# A nanobody against a helix and its flanking loops on a YfcE family phosphodiesterase

The nanobody covers one exposed helix of the YfcE family phosphodiesterase from Beduini massiliensis, together with the loops around it. Small and hydrophobic side chains fill the middle of this patch, and a pair of lysines sits at one edge. The structures and binding effects described here all come from computation, and none has been measured.

Target sequence: MKIIIMSDSHLKNETVMAIIAHYPDADCYIHCGDVGKPMDQAGIPNFYIVKGNNDYSDFPKELLLTIDHKQFFITHGDPYQVDLGLNELYHTAQQKQADYVLYGHTHHPNQQVINSITFINPGSVAFPRGGQIFVPCYCVLEDDTCHFFHAKTFENIDHLFEPKKRVSLFKRLFGK

Starting nanobody: EVQLVESGGGLVQAGGSLRLSCVASGITISGRAMAWYRQPPGNERDWVATIARDRTRYADSVKGRFTVSRDNAKNTLYLQMNSLEPEDTATYYCWDSRDEIWGQGTLVTVSS

Residues are numbered sequentially along each chain, not by an antibody scheme. The target helix presents E14, M17, A18, I20, A21 and H22. The nanobody's CDR2 lies over the later turns, framework W47 rests on M17, and Y37, W95 and W102 gather around E14. CDR3 reaches toward the target's K12 and K152, while CDR1 meets F154. Each mutant is made from the best design so far and compared with it.

## CDR3, CDR1 and the lysine edge

The first mutant is E100D, in CDR3, where the glutamate forms salt bridges with the target's K12 and K152 and also lies against K152. The modelled interface deteriorates sharply, and the nanobody can no longer be placed reliably. Aspartate keeps the charge but is one methylene shorter, which suggests that the starting design depends on reaching both lysines.

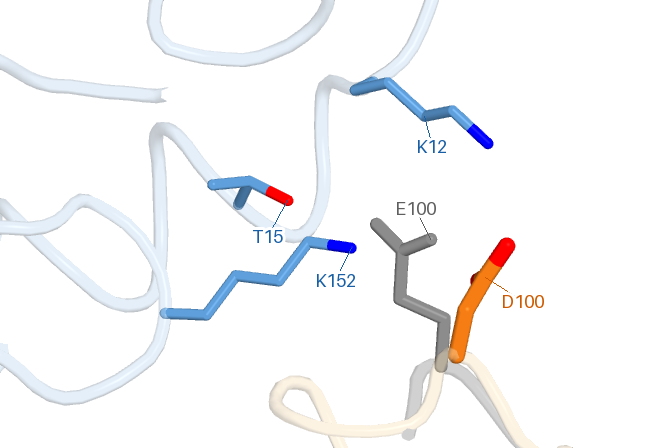
E100D laid onto the earlier pose near target K12, T15 and K152, with the old side chain gray, the new one orange and target residues blue. The close-ups each come from a single predicted structure, whose polar contacts are dashed; some don't hold up in repeat predictions, and the text doesn't count them.

Next come A33S, S97N and R98K together. A33 in CDR1 rests on the target's F154, while in CDR3, S97 only grazes A18 and K152, and R98 brushes K152 and T153. The result is a large deterioration, with no dependable pose to inspect. A hydroxyl beside the phenyl ring of F154 may be unwelcome, but its effect cannot be separated from the other two mutations.

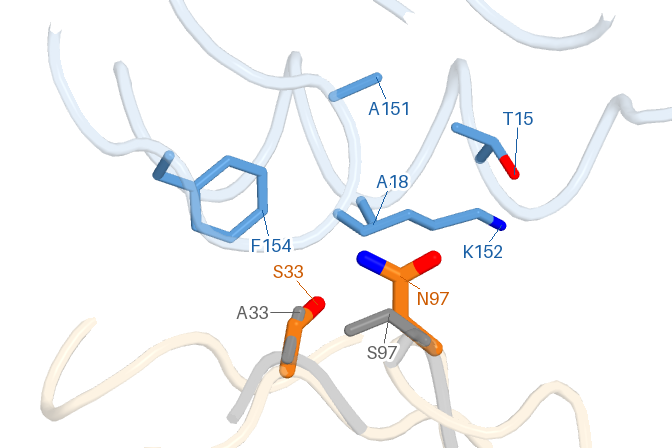
S97N and A33S with target T15, A18, A151, K152 and F154.

Another triple combines A52I, Y58W and E100I. In CDR2, A52 sits against the target's A21 and H22, and Y58 has no consistent contact; E100 bridges the lysines. The modelled interface fares far worse, and its geometry becomes uncertain. Losing the carboxylate is a plausible cause, and so is crowding the helix with a branched side chain at 52.

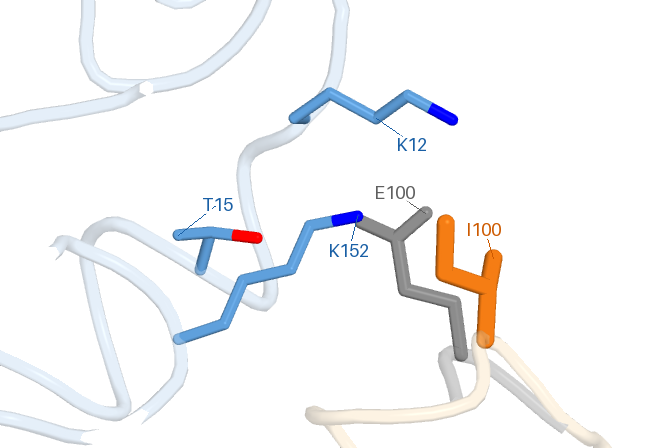
E100I superimposed on the earlier pose, beside target K12, T15 and K152.

R98D reverses the charge of the arginine that skims the target's K152 and T153. The modelled interface deteriorates greatly, leaving no trustworthy pose. An acid near a lysine looks attractive on paper, and the original contacts do not explain this loss.

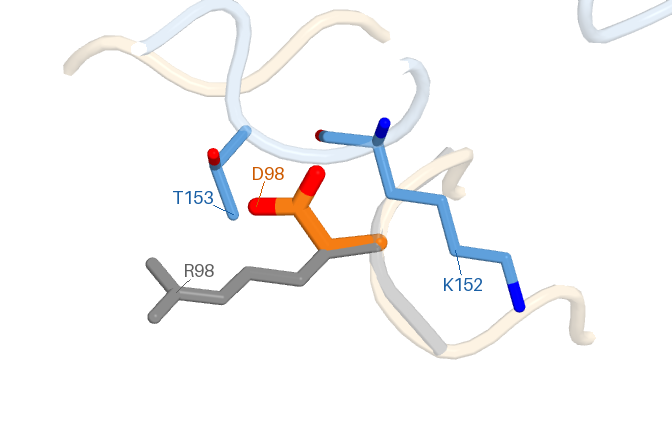
R98D laid onto the earlier pose, with target K152 and T153.

With E100G, the side chain that pairs with the target's K12 and K152 is removed altogether. This mutant comes out far worse and has no settled placement. Glycine cannot make either salt bridge, and it may also loosen CDR3.

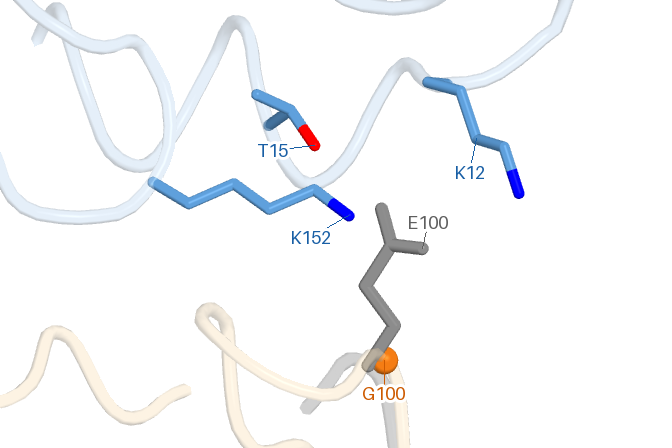
E100G on the earlier pose, near target K12, T15 and K152.

S97A takes the hydroxyl off a serine in marginal contact with the target's A18 and K152. The modelled interface deteriorates, though less severely than in the preceding mutants. The pose is again uncertain, so a role for the hydroxyl in shaping the loop or making a polar contact is only a guess.

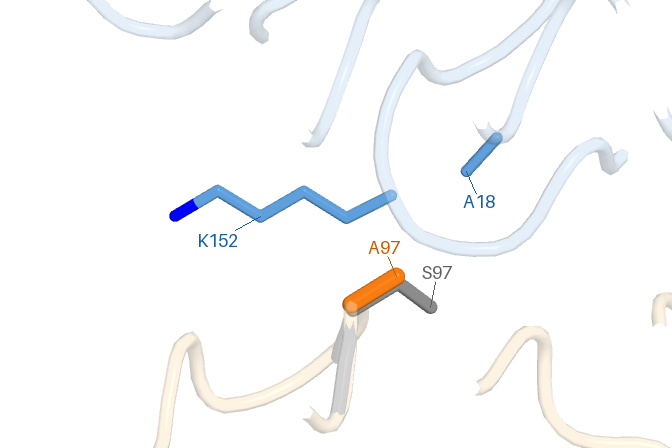
S97A with target A18 and K152.

A33F puts an aromatic ring in place of the methyl group touching the target's F154. A large deterioration follows, and no clear binding geometry emerges. Two phenyl rings can pack well given room, but position 33 lies close to the helix and probably has space only for something small.

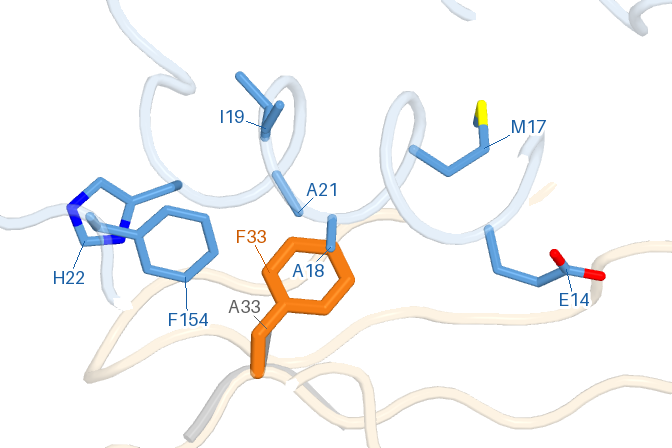
A33F laid onto the earlier pose among target residues including E14, M17, A18, H22 and F154.

R98V replaces the long, charged side chain that brushes the target's K152 and T153 with a short, branched, neutral one. The modelled interface improves, making this the best design so far. Valine itself hardly touches K152, and the gains appear at its neighbors: S97 hydrogen bonds to the target backbone at K152, and E100 to the target's T15. Valine may favor a loop shape that presents them better. Removing a positive charge near K152 could help too, but R98D shows that this alone is not enough.

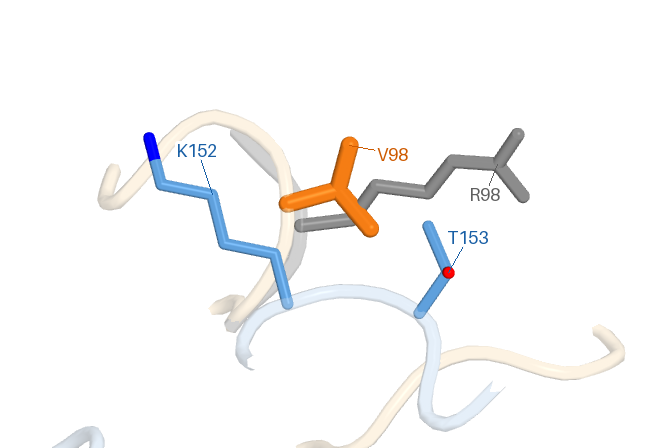
R98V beside target K152 and T153.

## CDR2 at the end of the helix

With V98 carried forward, the next mutation is R55N. In the current model this CDR2 arginine lies on the target's P24, just past the helix, and forms a salt bridge with D25. Here the modelled interface improves again, and N55 is kept. Asparagine retains the P24 contact and gives up the salt bridge, so the contacts offer no direct explanation. Possibly an exposed ion pair returns too little to pay for holding a flexible arginine still.

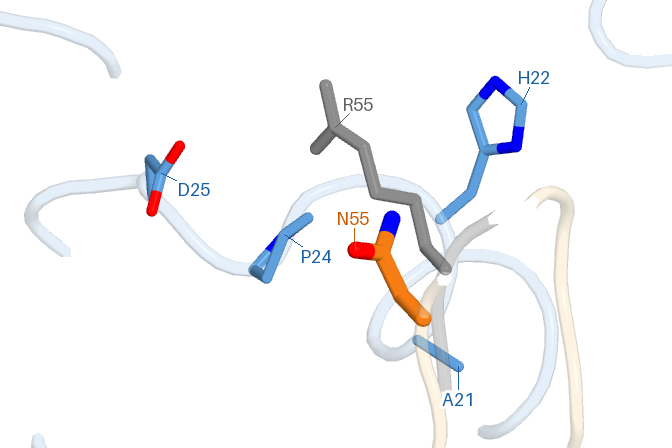
R55N with target A21, H22, P24 and D25.

## CDR3 and its partners in the other loops

S97L exchanges the serine now hydrogen bonded to the target's K152 backbone for a larger hydrophobic residue. The modelled interface is essentially unchanged, so the best design so far keeps serine. Leucine fits against the target's T15, K152 and F154, and the nanobody's R53, N55 and R57 gain hydrogen bonds to the backbone of T153, H22 and I20, respectively. The serine's bond disappears, as does the one from E100 to T15, and the gains and losses seem to cancel.

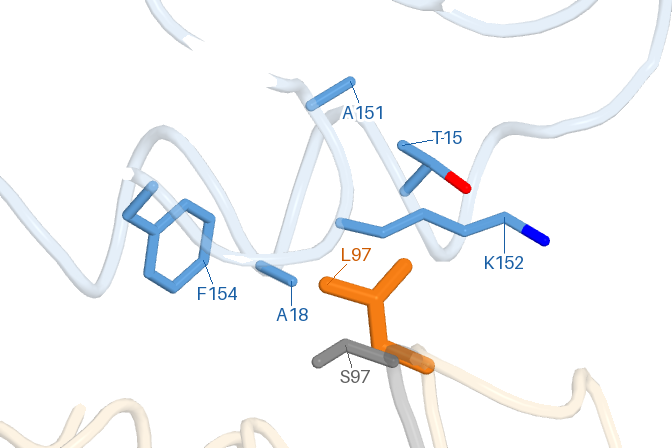
S97L with target T15, A18, A151, K152 and F154.

E100D now returns in the background of V98 and N55, where the glutamate lies against both target lysines, pairs with their charges and hydrogen bonds to T15. The modelled interface deteriorates. Aspartate holds only the K12 salt bridge and sits near the target's E14. The shorter side chain probably suffers both from the lost contacts and from repulsion between the acids.

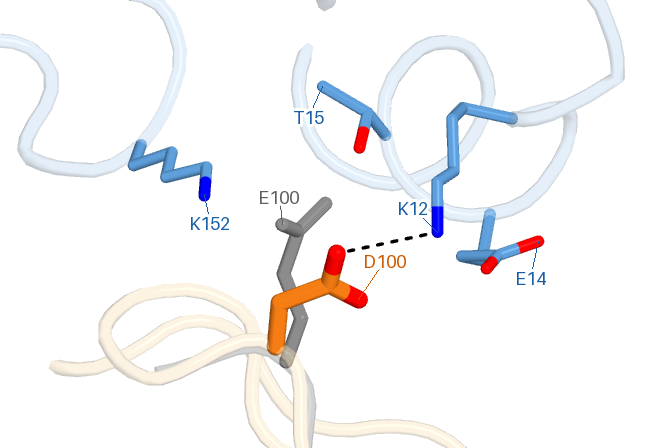
E100D with target K12, E14, T15 and K152.

The following mutant carries R53T, V98N and E100K. R53 in CDR2 rests on the target's H22 and hydrogen bonds to it, V98 lightly touches K152 and T153, and E100 engages K12, T15 and K152. The deterioration is severe, with no reliable pose. Placing a lysine between two target lysines is the obvious suspect, although the other mutations may contribute.

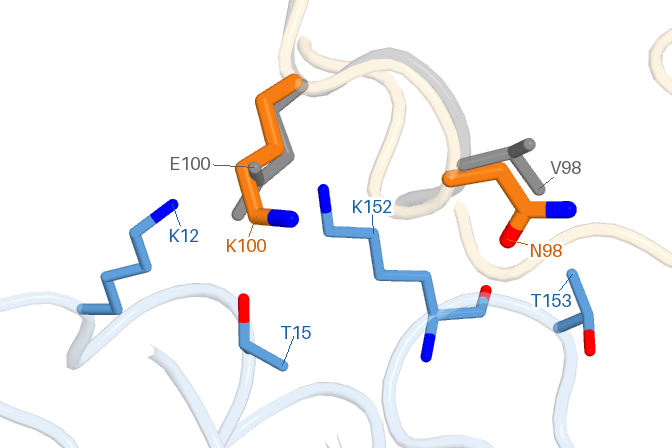
E100K and V98N overlaid on the earlier pose, with target K12, T15, K152 and T153.

A33Y, V98Q and E100D are then made together. At this stage A33 contacts the target's A18 and F154, V98 sits at the fringe by K152 and T153, and E100 still holds both lysines and T15. The modelled interface deteriorates heavily, and the placement is unresolved. Tyrosine at 33 echoes the bulky A33F, and E100D is already unfavorable alone in this background, but the share of each mutation is unknown.

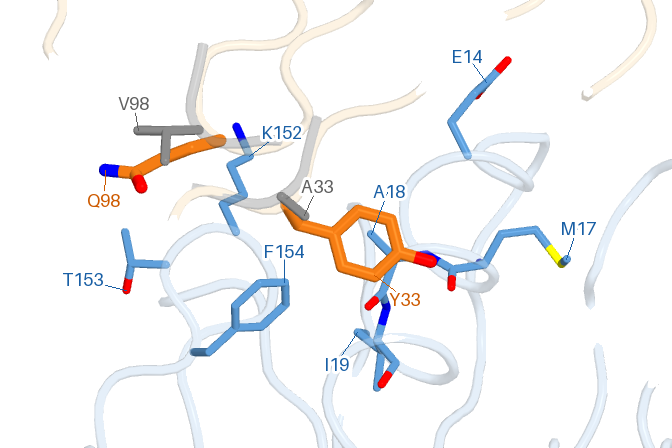
A33Y and V98Q on the earlier pose, with target residues including A18, K152, T153 and F154.

R57L, S97L and E100D form the next combination. R57 in CDR2 lies across the target's I20 and A21 and hydrogen bonds to Y29, S97 bonds to the K152 backbone, and E100 contacts K12, T15 and K152. The modelled interface improves, and all three mutations enter the best design so far.

L57 loses the Y29 bond but adds the target's I44 to its contacts with I20 and A21, a hydrophobic group well suited to leucine. L97 settles against T15, K152 and F154, with a backbone hydrogen bond to K152, while D100 pairs with K12 alone. Elsewhere, W47 picks up the target's D40, and N55 bonds to the backbone of A21. Since S97L alone is neutral and E100D alone is unfavorable, R57L is a tempting explanation. It is never tested alone, however, and the mutations may cooperate, for instance if L97 holds K152 once the acid lets go.

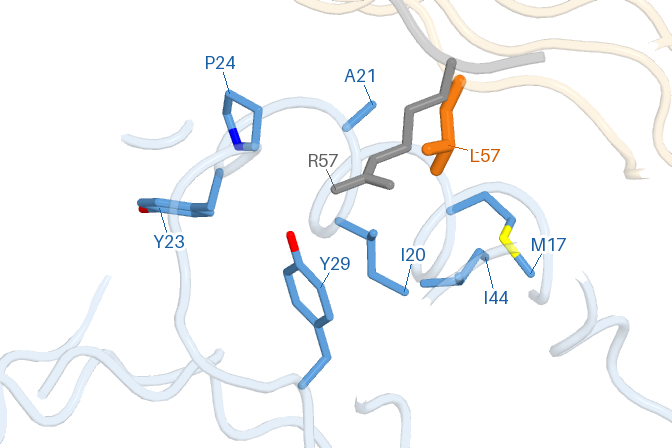
R57L with target residues including I20, A21, Y29 and I44.

## The helix face and the K12 contact

T50G removes a CDR2 side chain that sits on the target's A18 and A21. The modelled interface deteriorates sharply, with no convincing pose remaining. Those two alanines leave a shallow spot on the helix that threonine appears to fill. Glycine would leave a gap and might also destabilize the nanobody's strand.

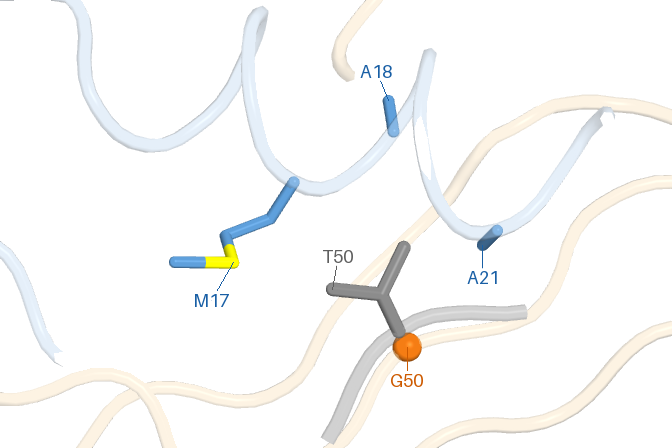
T50G laid onto the earlier pose, facing target M17, A18 and A21.

D100R swaps the aspartate paired with the target's K12 for a long, positive side chain. The mutant is far worse and cannot be positioned with confidence. Attraction presumably turns into repulsion, so the residue at 100 still seems to matter after the two leucines are added.

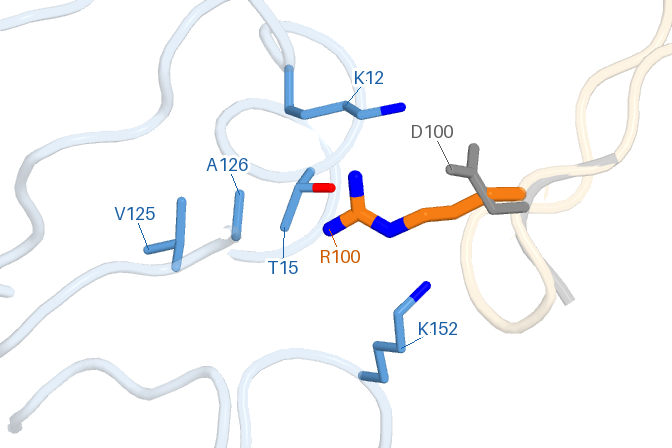
D100R on the earlier pose, with target K12, T15, V125, A126 and K152.

T50G, L57I and W95F together alter three residues facing the helix. T50 covers the target's A18 and A21, L57 touches I20, A21 and I44, and W95 in CDR3 lies on E14 and A18. The modelled interface deteriorates by a wide margin and loses its defined pose. Because T50G causes a large loss by itself, this says little about isoleucine at 57 or phenylalanine at 95.

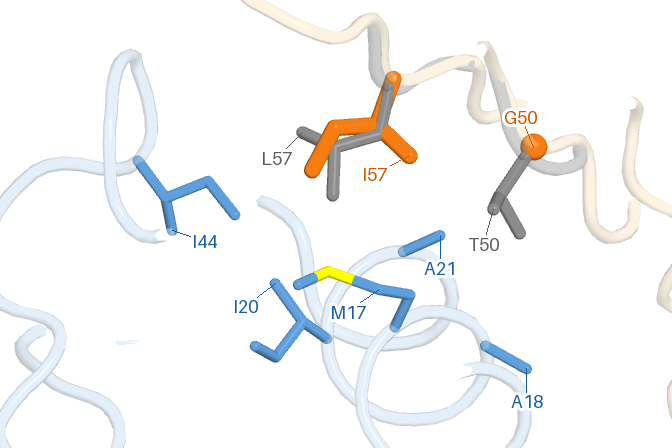
L57I and T50G overlaid on the earlier pose, with target M17, A18, I20, A21 and I44.

## The whole interface

The best design overall carries R55N, R57L, S97L, R98V and E100D. Its modelled interface is far better than that of the starting nanobody, and its pose is predicted with confidence.

Final nanobody: EVQLVESGGGLVQAGGSLRLSCVASGITISGRAMAWYRQPPGNERDWVATIARDNTLYADSVKGRFTVSRDNAKNTLYLQMNSLEPEDTATYYCWDLVDDIWGQGTLVTVSS

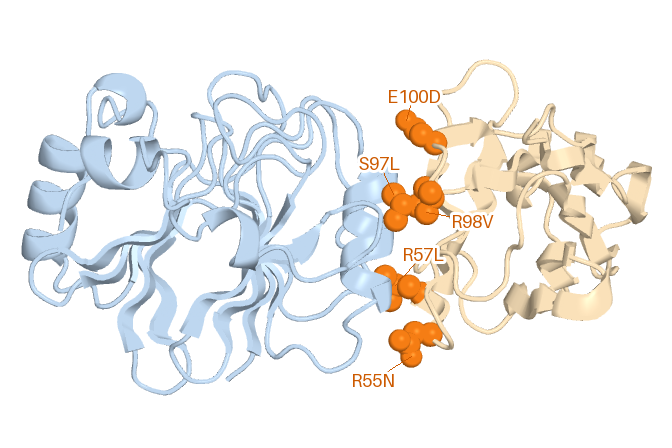
The final complex, with the target pale blue, the nanobody pale orange and the side chains that differ from the start as orange spheres.

The predictions favor a close fit over the target's A18, A21 and F154, supplied by the nanobody's compact A33, T50 and A52. Aromatic residues surround this center, with Y37, W95 and W102 on the target's E14 and W47 on M17, although none of them is tested individually. On either side, leucines at 57 and 97 are favored as part of a combination, the first against I20, A21 and I44 and the second against T15, K152 and F154. At the rim, asparagine at 55 and valine at 98 are each preferred to arginine.

At position 100, the predictions favor an acid facing the target's K12. Glutamate also reaches K152 and beats aspartate in both direct comparisons, so the final D100 should not be read as an improvement in itself. The changes to avoid, as modelled, are a positive or uncharged residue at 100, an aromatic ring at 33, glycine at 50, alanine at 97 and aspartate at 98.